Designing a minibinder for a putative pterin-4-alpha-carbinolamine dehydratase

The target is a putative pterin-4-alpha-carbinolamine dehydratase from Flavobacteriaceae, possibly a single domain of that protein.

Target sequence: MTLLTQDAIEKKLLRFPDWEYYENAIHVEFEFDNFKDCFSAMSRIAFECEAQNHHPNWTNVYNILTISLSTHSANGVTEKDFKLAEAIETIVEVQE

The site is mostly acidic. It runs from a target helix (D7, E10, K11, L14, R15) through a loop (P17, D18) to strands bearing E20, Y22, E29 and E31, with E89 on another helix nearby.

The binder has 63 residues, arranged as an N-terminal loop and two helices.

Starting sequence: MAKRRVPTSLDNPEYKILRKRLRRFKAYFPKNPKSGKDEEKAFKIYLKLKKPLKELYDKLRKQ

Initially, the binder's loop pairs its backbone with the target strand at E29 and E31. Its first helix covers the target loop, and its second lies against the target helix.

All structures and binding outcomes here come from computation, not measurement. Each mutant is built from, and compared with, the best design so far, called the current lead. Below, residues belong to the binder unless assigned to the target.

1. T8P with E39Y is predicted to impair binding. In the starting design, T8 grazes target E29 and E39 rests against target K11. The mutant cannot be placed reliably on the target, so its contacts offer no explanation. Proline may constrain the loop, or losing an acid beside a lysine may matter.

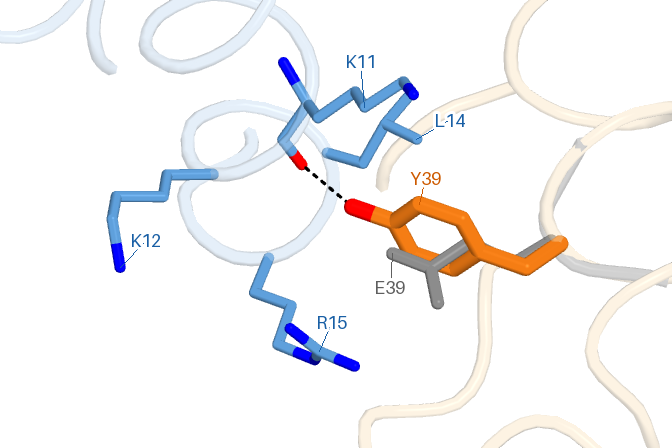
E39Y near target K11, K12, L14 and R15, with the old side chain gray, the new one orange and target residues blue. Each close-up shows one of several predicted models, with close polar atoms joined by dashes; the text follows the consensus of the predictions, so the two can differ.

2. R5W with Y46H leaves predicted binding about the same. In the N-terminal loop, tryptophan keeps the backbone hydrogen bond to target E29 but gives up arginine's salt bridges to target E29 and E31. On the second helix, histidine preserves tyrosine's hydrogen bond to target E10. A new salt bridge between E39 and target R15 may offset the losses. Neither replacement is kept.

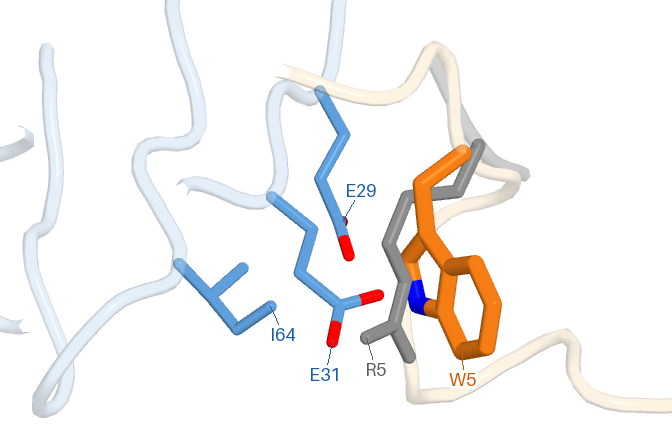
R5W beside target E29, E31 and I64.

3. With M1N and K54T, computed binding is essentially unchanged. The first residue trades contacts with target D33 and E96 for packing on target E93, while position 54 loses a glancing touch on target Q6. Both positions seem peripheral, and the starting design remains the current lead.

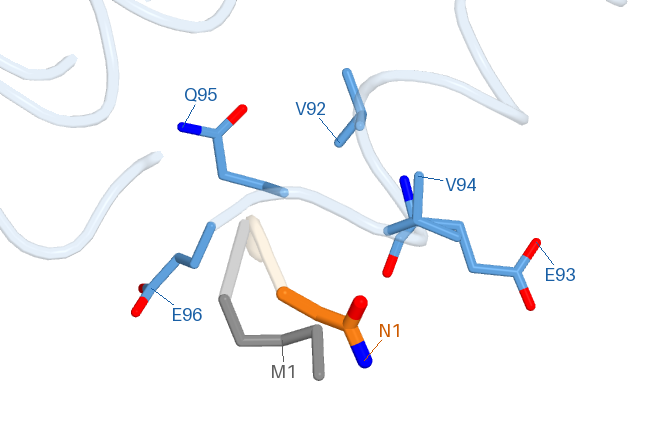
M1N near target V92, E93 and E96.

4. R19F with P33E is predicted to improve binding. On the first helix, R19 forms a salt bridge with target E20 and a hydrogen bond to the backbone of target D18; phenylalanine instead packs against both residues. Position 33, between the helices, loses its packing on target R15 and finds no steady partner. The contacts do not readily explain the gain, though they suggest that an acidic patch can accept a nonpolar ring. Both replacements enter the current lead.

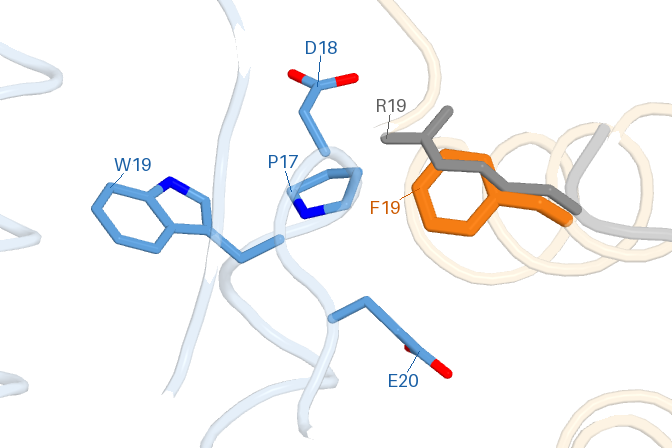
R19F beside target P17, D18, W19 and E20.

5. The mutant carrying R4E, R5D, E40R and K54P ranks far worse. No dependable pose emerges. In the current lead, R4 pairs with target D18 and E89, R5 with target E29 and E31, and E40 with target K11. Reversing these charges probably turns attraction into repulsion, and proline may also distort the second helix.

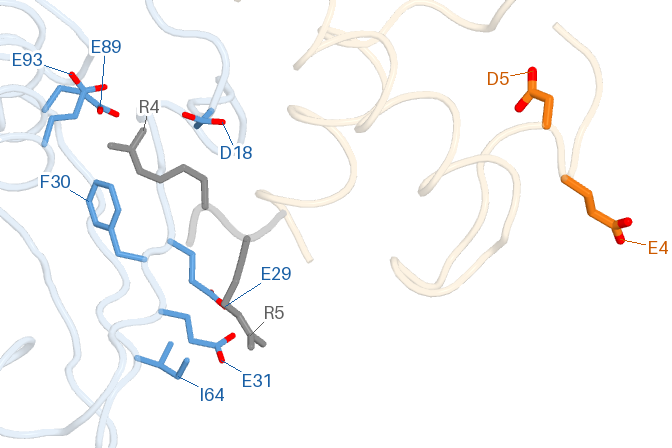
R4E and R5D near target D18, E29, E31 and E89, with the mutant laid onto the earlier design's pose.

6. Predicted binding is much stronger with P30I and F43L. Where proline only brushes target L14 and R15, isoleucine packs against target R15 and P17, and it may also steady the first helix. Leucine keeps phenylalanine's contacts with target E10 and K11 but drops those with target D7 and L14. Elsewhere, L22 and K26 engage target E20, and F29 reaches target R15. The helices plausibly sit more snugly, although neither replacement can be credited alone. This mutant becomes the current lead.

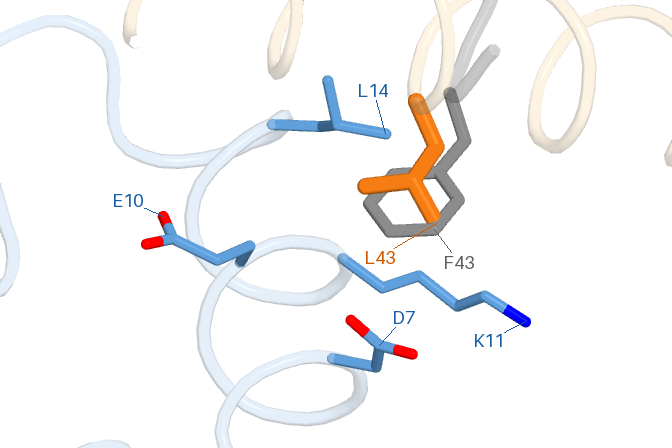
F43L among target D7, E10, K11 and L14.

7. R5W with K50I ranks worse. Tryptophan again forfeits the arginine's salt bridges, and this time the backbone bond to target E29 as well. Isoleucine still packs on target E10 but lacks the lysine's salt bridges to target E10 and E20 and its hydrogen bond to the backbone of target Y21. Since R5W is tolerated in mutant 2, K50I is the likelier cause, though the backgrounds differ.

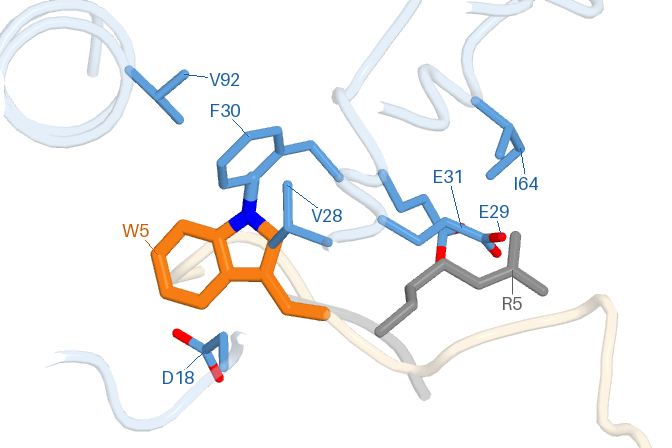
R5W near target E29, F30, E31 and I64.

8. Together, A2W, R5H, E39K and L43A are predicted to weaken binding greatly. W2 extends alanine's contact with target F32 to target V92 and Q95. However, H5 scarcely reaches target E29, K39 loses the salt bridge to target R15, and A43 no longer covers target E10. Extra packing at the terminus apparently cannot make up for these losses.

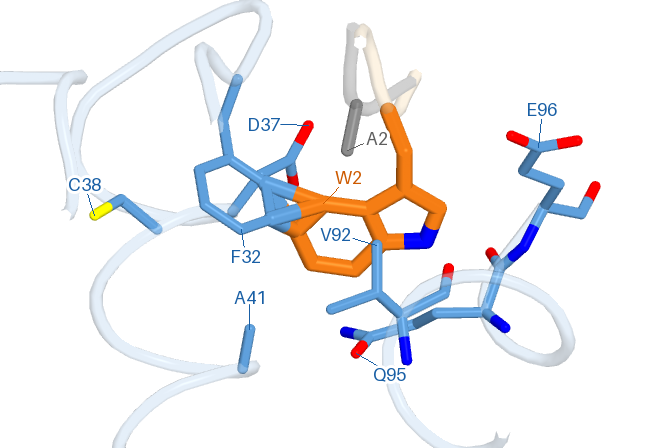
A2W near target F32, V92 and Q95.

9. Computed binding goes down with Y15F and E39D. Position 15, on the first helix, loses a faint contact with target Y22, while aspartate retains glutamate's contacts with target K11 and R15. Those local changes explain little. L22 and Y46 both stop packing on target E20, which may reflect a small shift of the helices.

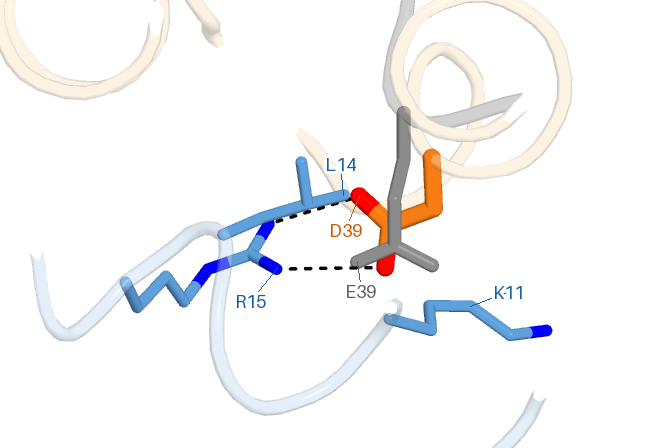
E39D beside target K11, L14 and R15.

10. Combining R4Y, L22R, R23I and E33Q makes predicted binding much weaker. The mutant has no trustworthy pose. In the current lead, R4 and R23 both pair with target D18, L22 packs on target E20, and E33 by now forms a salt bridge with target R15. Removing so much complementary charge is a plausible cause.

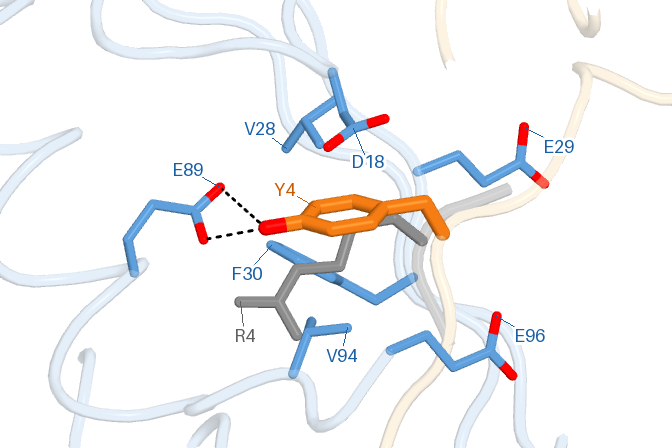
R4Y near target D18, F30 and E89.

11. F19Y with K26S ranks far worse. Tyrosine adds a hydrogen bond to target D18 but leaves target E20. K26 normally donates hydrogen bonds to the backbone of target L13, F16, P17 and W19 and pairs with target E20. Serine bonds only to the backbone of target L14, and Y46 also loses its hydrogen bonds to target E10 and E20. A short side chain probably cannot reproduce the network made by lysine's long arm and charged tip.

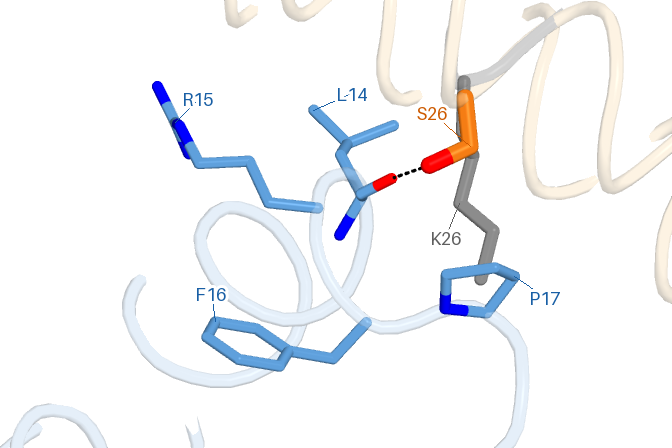
K26S near target L14, R15, F16 and P17, with the old binder laid onto the new pose.

12. K26Y with E39R is predicted to impair binding severely. No reliable pose is found. Tyrosine has reach but lacks the ammonium group that suits the target loop's backbone carbonyls, and arginine puts positive charge where E39 faces target K11 and R15. Either could be responsible.

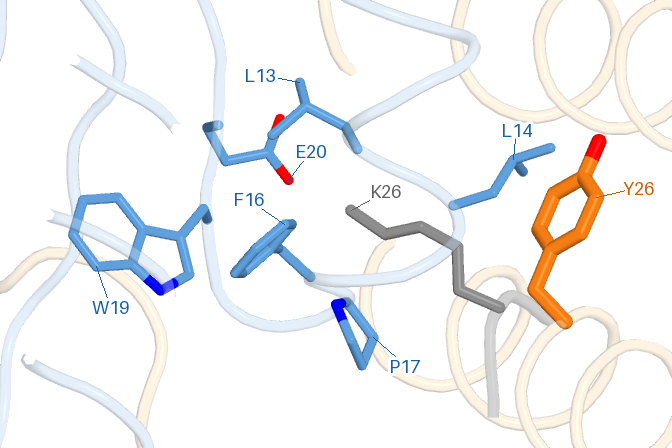
K26Y near target L13, F16, P17, W19 and E20.

13. With R4M, F19Y, I30F and E39K, computed binding drops sharply. Methionine packs on target D18 without arginine's salt bridges, and K39 sits close to the like-charged target R15. F30 keeps isoleucine's contact with target R15 but loses target P17. Y19 retains packing on target E20 and adds a hydrogen bond to the backbone of target D18, which probably counts for less than the lost charge pairing.

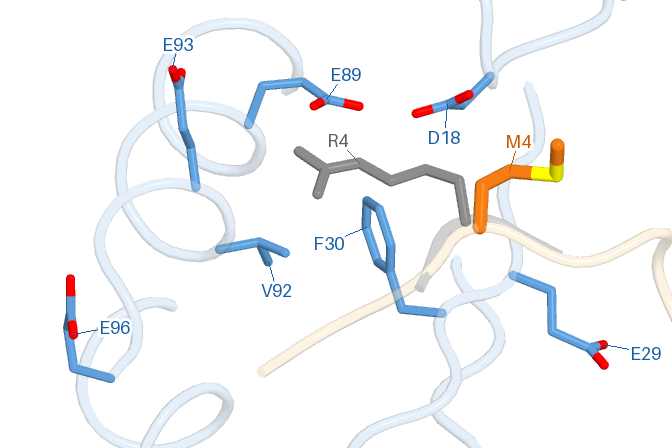
R4M near target D18, F30 and E89.

14. R4H, E33D, L43K and K50H together rank far worse. H4 reaches target D18 and E89 through hydrogen bonds instead of salt bridges, and H50 keeps only a hydrogen bond to target E20. D33 still pairs with target R15, while K43 leaves target E10 and K11 to pair with target D7. Histidine, being mostly uncharged, seems a poor substitute for arginine or lysine among these acids.

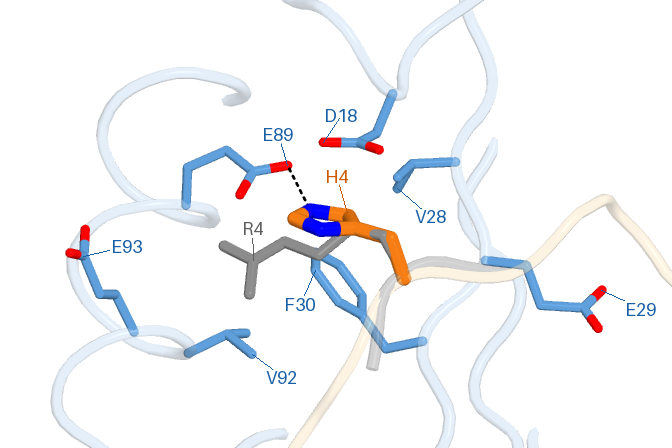
R4H beside target D18, F30 and E89.

15. Predicted binding is far weaker for M1F, R5Q, L22N and L47Y. Without a credible pose, the cause stays uncertain. M1 makes only fleeting contacts in the current lead, so better suspects are the lost charge of R5 and changes to the leucines that pack on target E20 (L22) and E10 (L47).

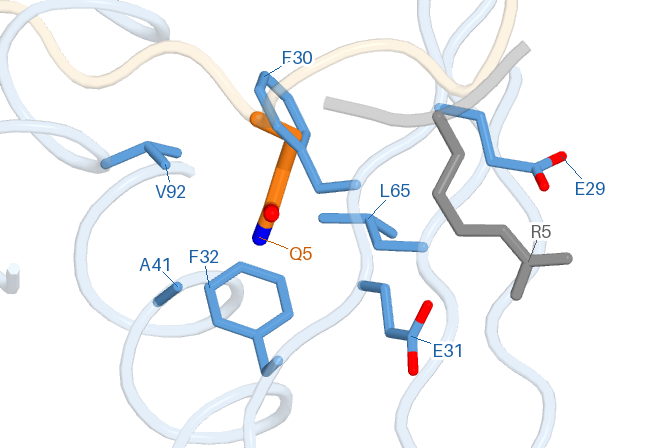
R5Q near target E29, F30 and E31, with the mutant laid onto the earlier design's pose.

16. R5Q with I30F is predicted to weaken binding substantially. Glutamine preserves the backbone pairing and hydrogen-bonds to target E29, but loses arginine's salt bridges. Phenylalanine again misses target P17, while E33 parts from target R15 and L22 from target E20. As in mutant 13, the larger ring may fit less well than isoleucine.

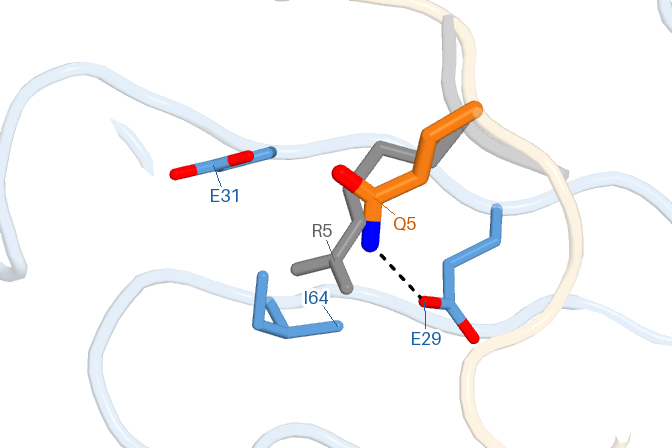
R5Q beside target E29, E31 and I64.

17. E39S with E40Y lowers computed binding. The two glutamates on the second helix form salt bridges with target R15 and K11, respectively, whereas serine and tyrosine only skim the target helix. This basic patch appears to favor acidic partners.

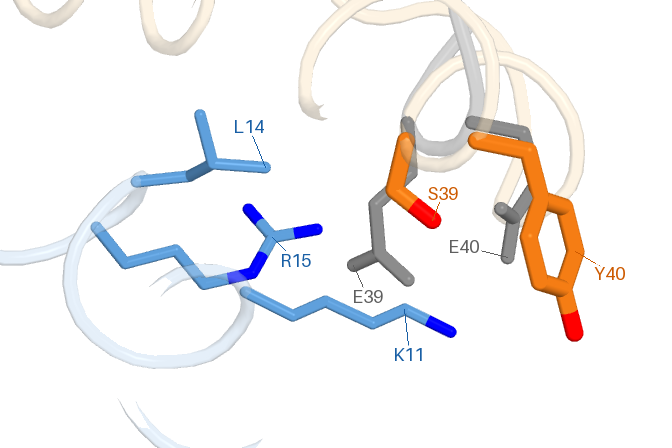
E39S and E40Y facing target K11, L14 and R15.

18. M1P, A27K, E40D and K62A are together predicted to strengthen binding. K27, on the first helix, packs on target P17, which alanine hardly reaches, and D40 preserves the salt bridge to target K11. Position 1 sheds its fleeting contacts, and position 62 has no steady partner before or after. The added packing may help, but its effect is not isolated. All four replacements join the current lead.

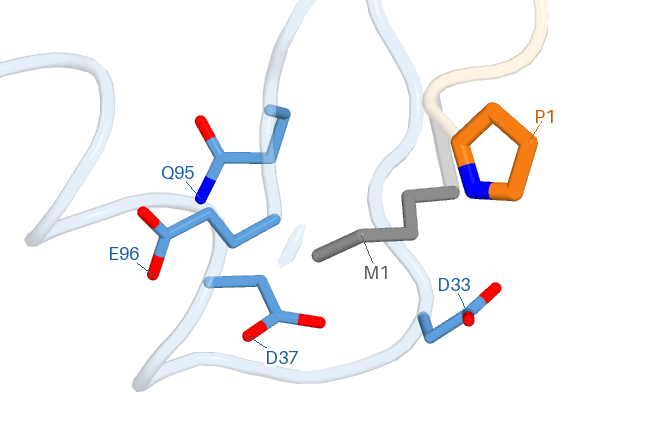
M1P near target D33, D37, Q95 and E96.

19. The mutant with K3H and R61N ranks worse. Histidine keeps the backbone bond to target E31 and adds packing there, but asparagine loses the salt bridge to target E23 at the end of the second helix. The loop also rearranges, with T8 gaining target E29 and P7 leaving target H27 and V28. Lost charge or this shift could explain the result.

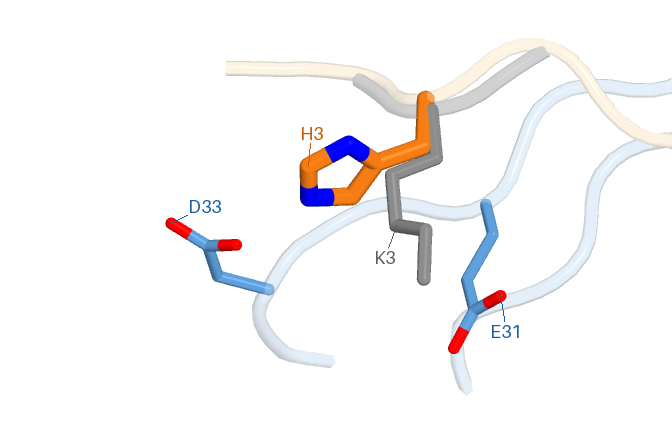
K3H near target E31 and D33.

The best design overall is mutant 18, which carries M1P, R19F, A27K, P30I, P33E, E40D, F43L and K62A. It ranks far better than the start, and its interface is predicted with confidence.

Final sequence: PAKRRVPTSLDNPEYKILFKRLRRFKKYFIKNEKSGKDEDKALKIYLKLKKPLKELYDKLRAQ

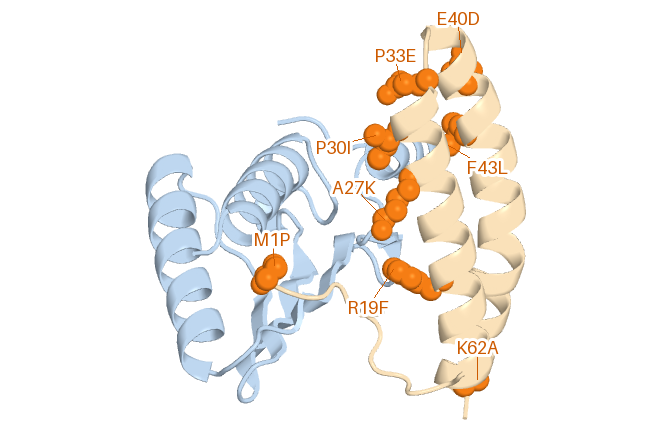
The final complex, with the target pale blue, the binder pale orange and side chains that differ from the start as orange spheres.

What does this target want from a binder? Because replacements are always tested in groups, preferences at single positions remain inferences. The predictions favor a loop that pairs its backbone with target E29 and E31, and long basic side chains facing the target's acids: R4 and R23 at D18, K50 at E10 and E20, and R61 at E23. R5 suits target E29 and E31, although tryptophan is tolerated there once. K26 appears central, tying into the backbone of the target loop.

Opposite target K11 and R15, the predictions favor acids at positions 33, 39 and 40, with glutamate at 39. Packing comes from F19 and L22 near target E20, K27 and I30 on target P17, F29 on target L14 and R15, and L43, Y46 and L47 over target E10. They disfavor reversing or neutralizing the paired charges, replacing K26, enlarging I30 to phenylalanine, and trading established salt bridges for extra bulk or neutral hydrogen bonds across several positions.